# Shaping a nanobody interface against a cupin domain

The target was a cupin type-2 domain-containing protein from Pseudomonadota: MDTVITVNLSPEILFETENVLVRRMSLAPYEIAPLHFHTQVHEYIVCLNGKIAVAVKNDNFEAVLLPGQSINIPPAKSHQIKNMIDSVSQYLLTQSGGTYDFCDAPA

The starting binder was a 116-residue nanobody: QVQLVESGGGLVRTGGSLRLSCAASGSISRRNSMKWYRQAPGLQREWIATINSEGITHYASSVEGRFTGSRENEETVYLYLNNLEPEDTAVYYCEVRAGPYWESYWGQGTQVTVSS

A model of the two together, with the target as the first chain:
């Protein structure tokens, strides 16, 4: 049984080296993050708590992740993460493989 | 940097109505979900509504049916508070996620006080 607790919504850096950034990310209830892509960075996303959906628009693909489930997003793939529930969802975001950028993508 | 300013709070009697506004400045767009929270004295901040990028508003069960959220444009959202009760007394905050690192930005809040 999970206790409902107000969670820090700001990303938390858990681990960082020259080549790798690992953050704990939080999404507010029903929050939809903007569609975006990265030119060099690979992303590995693991649901930690709650229920998220990861849409990869280039492939017209969406995966629903429950805690422990994961997806890998290669560079240049436009993607969008959605919180599917009425409480905070959290995920682990591992970014590696190049210089970080954040590129807006048209819907 | 994104800056958020809430307004529209005030003192109202039980059963009354208020319209809150959240105005953002900086680099945000309709694609950014805008969220409303509230915090009563001595309690943790409570989520009450999300206005998402698809134009859909979701509500916490405690306010559903009484509160209505809407987006005016890319930078401004409203929260209509109807049938207010003393338990709705709180500081109301808006929040948006923005920037390349997805930092949360919060407004300073607007006080809503509901008297008997």
């Amino acid at each position: 049984m999970d206790t409902v607790i107000t969670v820090n919504l700001s990303p938390e850096i858990l681990f960082e080296t020259e080549n790798v950034l690992v953050r704990r990310m939080s999404l507010a209830p029903y929050e939809i993050a903007p569609l975006h892509f990265h030119t060099q960075v690979h992303e590995y996303i693991v649901c930690l708590n709650g229920k998220i959906a990861v849409a990869v628009k280039n492939d017209n693909f969406e995966a629903v992740l429950l805690p422990g489930q994961s997806i890998n997003i290669p560079p240049a793939k436009s993607h969008q993460i959605k919180n599917m529930i009425d409480s905070v969802s959290q995920y682990l975001l591992t970014q590696s493989g190049g210089t970080y950028d954040f590129c807006d993508a048209p819907a | 940097q994104v800056q958020l300013v809430e307004s529209g709070g005030g003192l109202v009697r039980t059963g009354g109505s208020l319209r809150l506004s959240c105005a953002a400045s900086g680099s945000i767009s309709r694609r950014n979900s805008m969220k409303w929270y509230r915090q009563a004295p001595g309690l943790q901040r409570e989520w009450i509504a999300t206005i998402n990028s698809e134009g859909i508003t979701h509500y916490a069960s405690s306010v559903e049916g009484r509160f209505t959220g809407s987006r005016e444009n890319e930078e401004t959202v409203y929260l209509y508070l109807n049938n207010l009760e003393p338990e709705d007394t709180a500081v109301y905050y808006c929040e948006v996620r923005a920037g390349p690192y997805w930092e949360s930005y919060w407004g300073q809040g607007t006080q809503v006080t509901v008297s008997s």

The site combined target strand residues, including Arg23 and Met25, with loops around Leu9, Pro29 to Pro34, and Tyr100 to Ala105. Numbering is sequential along each chain and follows no antibody scheme. All structures and effects described here were predicted by a model, without experimental testing.

Each variant was made from, and compared with, the best design so far, called the incumbent. Substitutions always refer to the nanobody.

## CDR3 and the neighbouring loops

The first variant combined H58W, R97E and W102F. His58 had packed on target Tyr30, and Trp102 on target Met25, Ala33, Pro34 and Phe102. Arg97 had formed a salt bridge with target Glu31 and hydrogen bonds to the backbone of target Leu9 and Ser26. The predicted effect was strongly negative. No reliable pose emerged, plausibly because Glu97 put negative charge beside an acid, although no substitution was isolated.

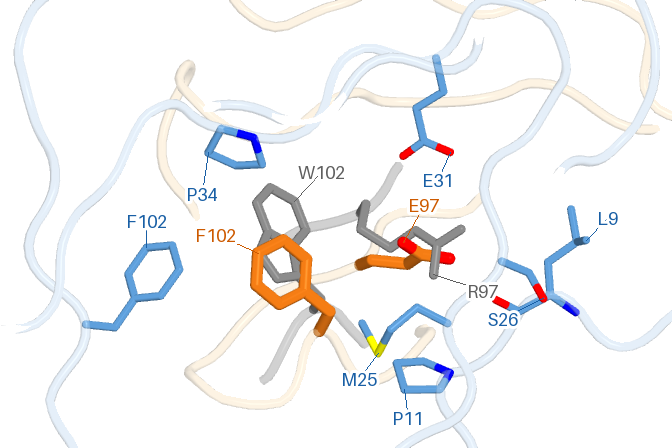
W102F and R97E near target Met25, Glu31 and Pro34, with old side chains gray, new ones orange and target residues blue. Only one of the repeated predictions is pictured each time, with dashes for its possible hydrogen bonds; the description keeps to bonds found in a majority of the models.

N52D changed a CDR2 residue that rested against target Ile32. The modelled interface was essentially unchanged. The similarly sized aspartate kept that contact, apparently gaining nothing from its charge.

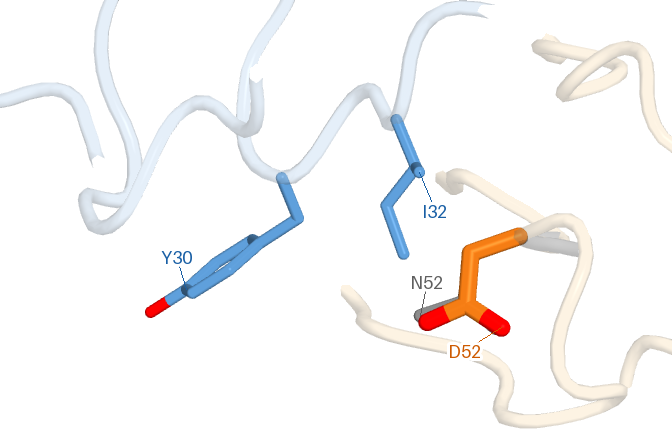
N52D beside target Tyr30 and Ile32.

Next came E54V, Y101E and S104T. Glu54 had touched target Ile32 and paired with target Lys82, Tyr101 had packed on target Tyr100 and made a backbone hydrogen bond to target Arg23, and Ser104 had grazed target Leu9 and Ser10. The modelled interaction got weaker. Thr104 hydrogen-bonded to target Ser10, but Val54 had no lasting contact and Glu101 only brushed the surface, losses that probably outweighed the gain.

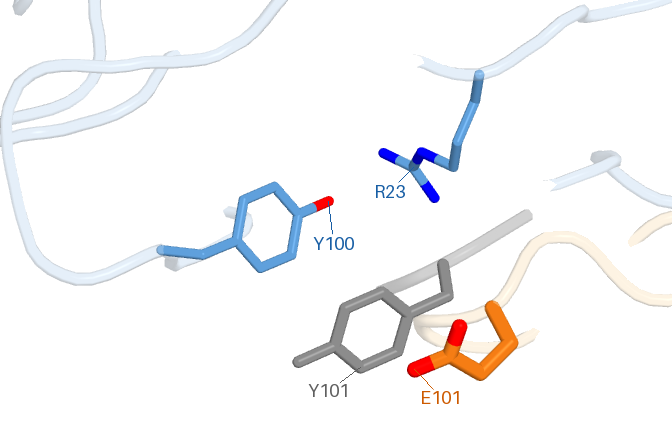
Y101E with target Arg23 and Tyr100.

R31F, H58V, E95Y and Y101F were introduced together. Arg31 had lain on target Pro34, paired with target Asp104 and hydrogen-bonded to the backbone of target Ala105. Glu95 had touched target Leu9, while His58 and Tyr101 met target Tyr30 and Tyr100, respectively. The modelled interface deteriorated severely. With no dependable pose, the cause could not be assigned.

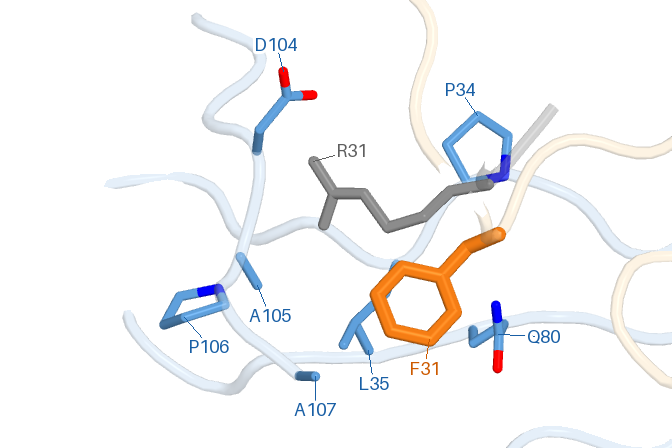
R31F near target Pro34, Asp104 and Ala105.

W102Y replaced the large indole lying on target Met25, Ala33, Pro34 and Phe102. The predicted effect was positive, and this variant became the incumbent. Tyr102 lost target Phe102 but kept the other contacts and hydrogen-bonded to target Glu31. A smaller ring with a hydroxyl seemed to suit this greasy patch and its acidic edge.

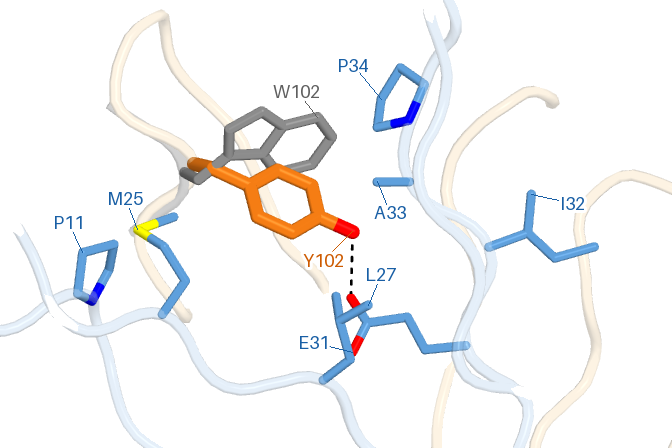
W102Y among target Met25, Glu31, Ala33 and Pro34.

N52D was then repeated on the new incumbent, where Asn52 still touched target Ile32. The predicted effect was neutral. Asp52 preserved the packing, again suggesting indifference between amide and acid.

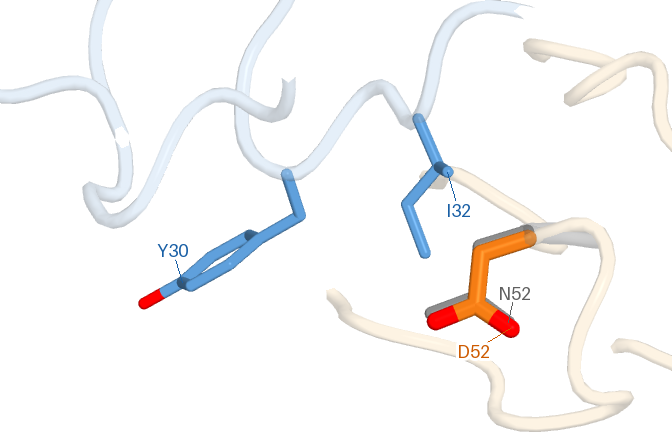
N52D alongside target Tyr30 and Ile32.

## The surfaces around target Glu31 and Leu9

Another variant carried N32Q, K35R and Y101H. Asn32 had grazed target Pro34, Lys35 had paired with target Glu31, and Tyr101 had contacted target Leu21, Arg23 and Tyr100. The modelled interaction became much weaker. Gln32 remained peripheral and Arg35 kept the salt bridge, but His101 lost the packing and the backbone bond to target Arg23. New framework contacts near the target's N-terminus suggested that the nanobody sat differently.

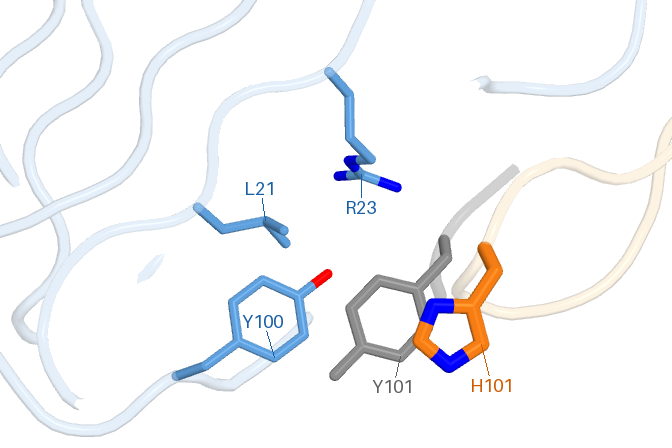
Y101H near target Leu21, Arg23 and Tyr100.

S53A, E95N, R97L and S104K followed. Ser53 had brushed target Ile32, and Glu95 had no persistent partner in this incumbent. Arg97 had bonded to target Leu9, Ser26 and Glu31, while Ser104 lay on target Leu9 and Ser10. The modelled interface held about level, so the incumbent stayed.

Ala53 packed on target Ile32, Asn95 hydrogen-bonded to target Asn8, and Leu97 rested on target Glu31 and Pro34. Lys104 took over the arginine's hydrogen bonds to the backbone of target Leu9 and Ser26. This handover probably helped offset the lost salt bridge and Tyr102's lost bond to target Glu31.

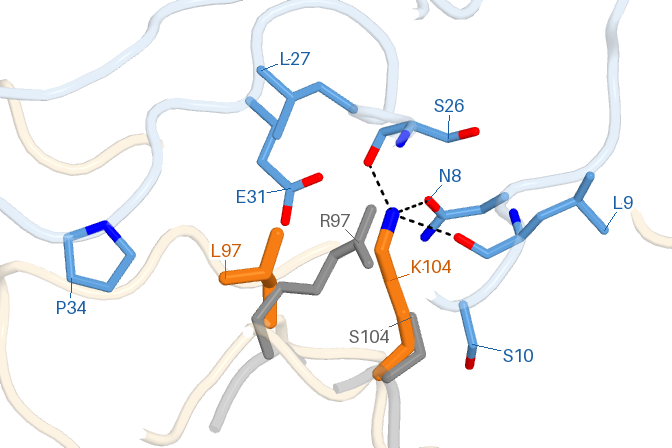
R97L and S104K around target Leu9, Ser26, Glu31 and Pro34.

T50K, R97H, Y102V and S104L altered Thr50, which hydrogen-bonded to the backbone of target Pro29, and the CDR3 residues meeting target Leu9, Met25 and Glu31. The predicted effect was sharply negative. The model found no convincing pose, perhaps because the ring at 102 and the long donor at 97 disappeared together.

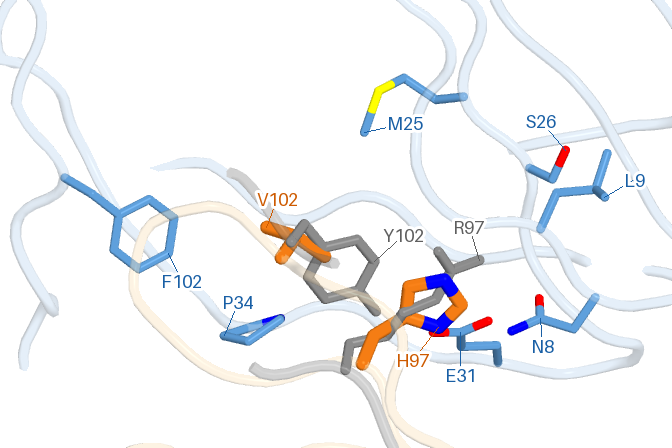
Y102V and R97H, laid onto the incumbent's pose, near target Leu9, Met25 and Glu31.

The next combination was S33K, Y102R and S104G. Ser33 had touched target Glu31 and hydrogen-bonded to the backbone of target Ile32, Tyr102 had covered the target's Met25 patch, and Ser104 had met target Ser10. The modelled interface deteriorated greatly. Its placement was uncertain; crowding by Lys33 or a charged Arg102 on a nonpolar surface might have contributed.

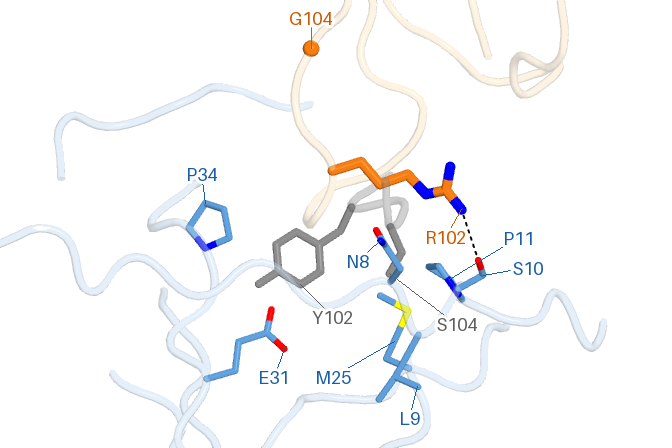
Y102R and S104G near target Ser10, Met25 and Glu31.

T50S, R97Y and Y102M changed the residues bonded to target Pro29, Ser26 and Glu31. Here the modelled interaction weakened drastically. No pose was trustworthy, but losing both the cation at 97 and the ring at 102 offered a possible explanation.

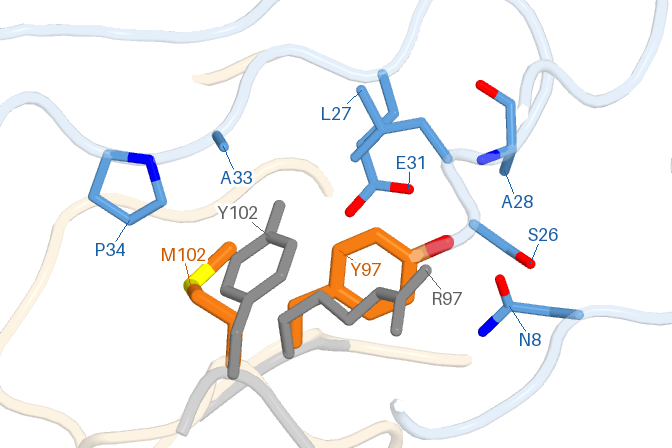
R97Y and Y102M, laid onto the incumbent's pose, near target Ser26, Glu31 and Pro34.

## The rim around target Pro34

R31Q, E54P and Y101M came next. Arg31 had contacted target Pro34 and Ala105, Glu54 had touched target Ile32, and Tyr101 had lain against target Leu21, Arg23 and Tyr100. The modelled interface improved, and all three substitutions were carried forward.

Gln31 kept the arginine's contacts and added a hydrogen bond to the backbone of target Leu35. Pro54 made no steady contact, although neighbouring Asn52 gained a bond to the backbone of target Tyr30. Met101 retained the backbone bond to target Arg23 that Glu101 and His101 had lost. The added hydrogen bonds may have helped, but individual contributions were unresolved.

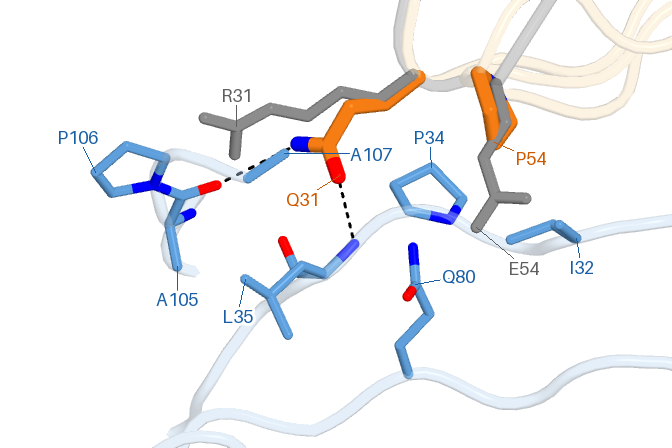
R31Q and E54P with target Ile32, Pro34, Leu35 and Ala105.

Q31Y, G99H, P100Y and Y102F were then combined. Gln31 had bonded to the backbone of target Leu35 and Ala105, and Gly99 had no stable contact. Pro100 had made a backbone hydrogen bond to target Tyr100, and Tyr102 had bonded to target Glu31. The modelled interaction got stronger, making this variant the incumbent.

Tyr31 packed on target Pro34 and Asp104. His99 touched target Phe102 and hydrogen-bonded to target Asp104, while the nanobody's Tyr100 added packing and hydrogen bonding with target Tyr100. Phe102 of the nanobody lay on target Met25, Leu27 and Ala33. Broader ring packing apparently outweighed the hydrogen bonds given up at 31 and 102.

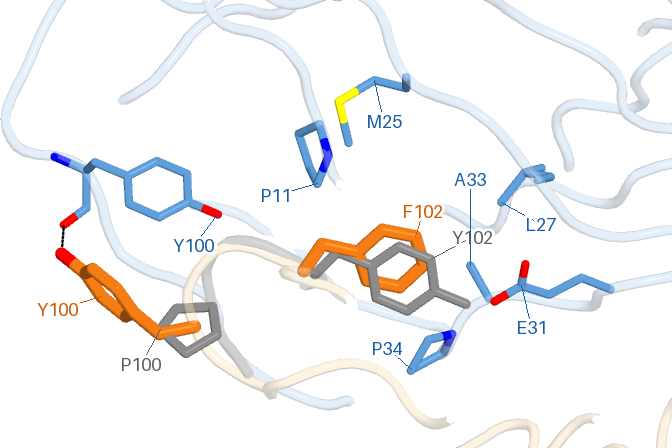
Y102F and P100Y among target Met25, Leu27, Ala33 and Tyr100.

R30Y, F102V and S104N changed an arginine without steady contacts, the ring on target Met25, and the serine bonded to target Ser10. A large negative effect was predicted. Tyr30 of the nanobody found no partner, Val102 merely grazed target Pro11, and Asn104 lost the bond to target Ser10. Valine was probably too short to reach the hydrophobic patch.

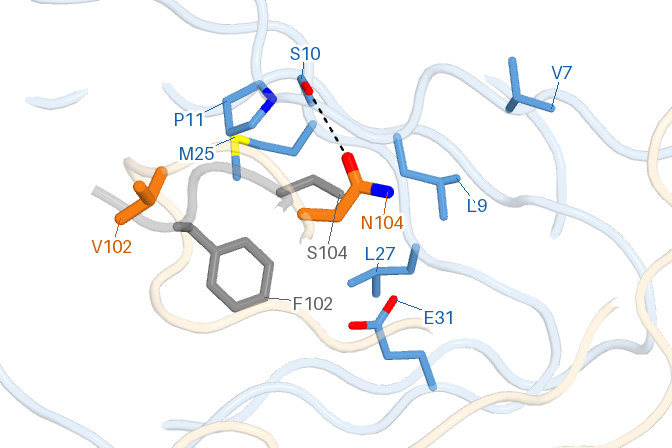
F102V and S104N near target Leu9, Ser10, Pro11 and Met25.

S29R, Y31D, N52H and E103A were made together. Ser29 and Tyr31 had packed on target Pro34, Asn52 had bonded to the backbone of target Tyr30 and Ile32, and Glu103 had skimmed target Ser10 and Pro11. The modelled interface deteriorated markedly.

The pose shifted. Arg29 paired with target Asp104 and Asp31 bonded to the backbone of target Leu35, but His52 lost the asparagine's hydrogen bonds and Ala103 had no lasting contact. The new polar contacts seemingly could not compensate for these losses and reduced packing on target Leu9.

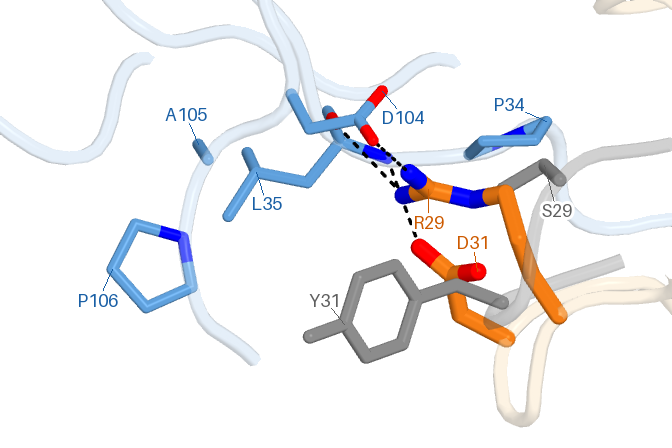
Y31D and S29R near target Pro34, Leu35 and Asp104.

T50D, N52S and R97K replaced residues that hydrogen-bonded to the target backbone at Pro29, Tyr30, Ile32, Leu9 and Ser26. The modelled interaction got far weaker. No credible pose was obtained. Lys97 preserved the charge, so disrupted hydrogen-bond geometry or the new acid at 50 may have been responsible.

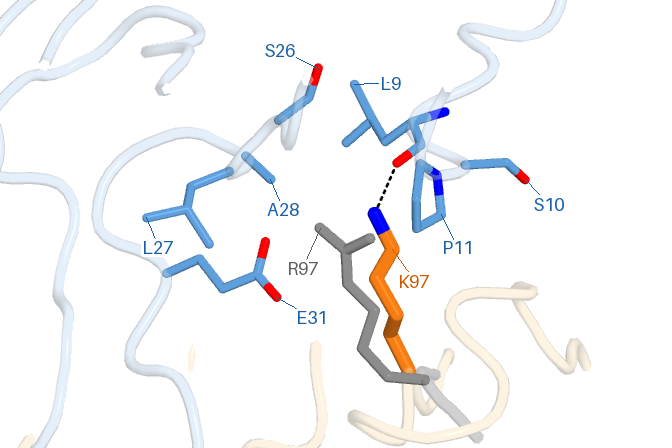
R97K near target Leu9, Ser26 and Glu31.

## What this surface favored

The best design carried R31Y, E54P, G99H, P100Y, Y101M and W102F, and its confidently modelled interface was far better than the starting one.

Its sequence was: QVQLVESGGGLVRTGGSLRLSCAASGSISRYNSMKWYRQAPGLQREWIATINSPGITHYASSVEGRFTGSRENEETVYLYLNNLEPEDTAVYYCEVRAHYMFESYWGQGTQVTVSS

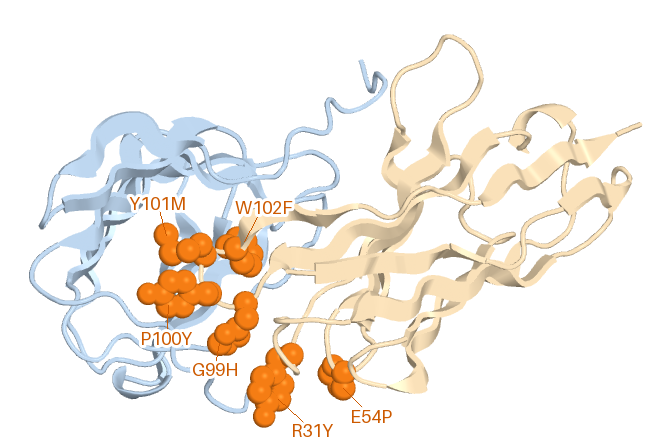
The final complex, with the target pale blue, the nanobody pale orange and side chains differing from the start as orange spheres.

The predictions favored an aromatic ring at nanobody position 102, against target Met25 and Ala33. Tyrosine alone improved on tryptophan, and phenylalanine served in the best design. Tyr31, His99 and Tyr100 were favored as a group with that phenylalanine, covering the target's Pro34, Tyr100, Phe102 and Asp104.

The favored polar core used nanobody Lys35 and Arg97 to pair with target Glu31, and Thr50, Asn52, Arg97 and Ser104 to hydrogen-bond with the target backbone. Position 52 also accepted aspartate. Methionine or tyrosine at 101 kept the backbone bond to target Arg23, while nanobody Trp47 and His58 covered target Tyr30, and framework Tyr37 and Trp106 covered target Val7 and Leu9.

The predictions argued against nonaromatic residues at 102, glutamate or histidine at 101, and removing Arg97 without another donor for the backbone of target Leu9 and Ser26. These cautions came from combined substitutions, so they remained inferences about each position.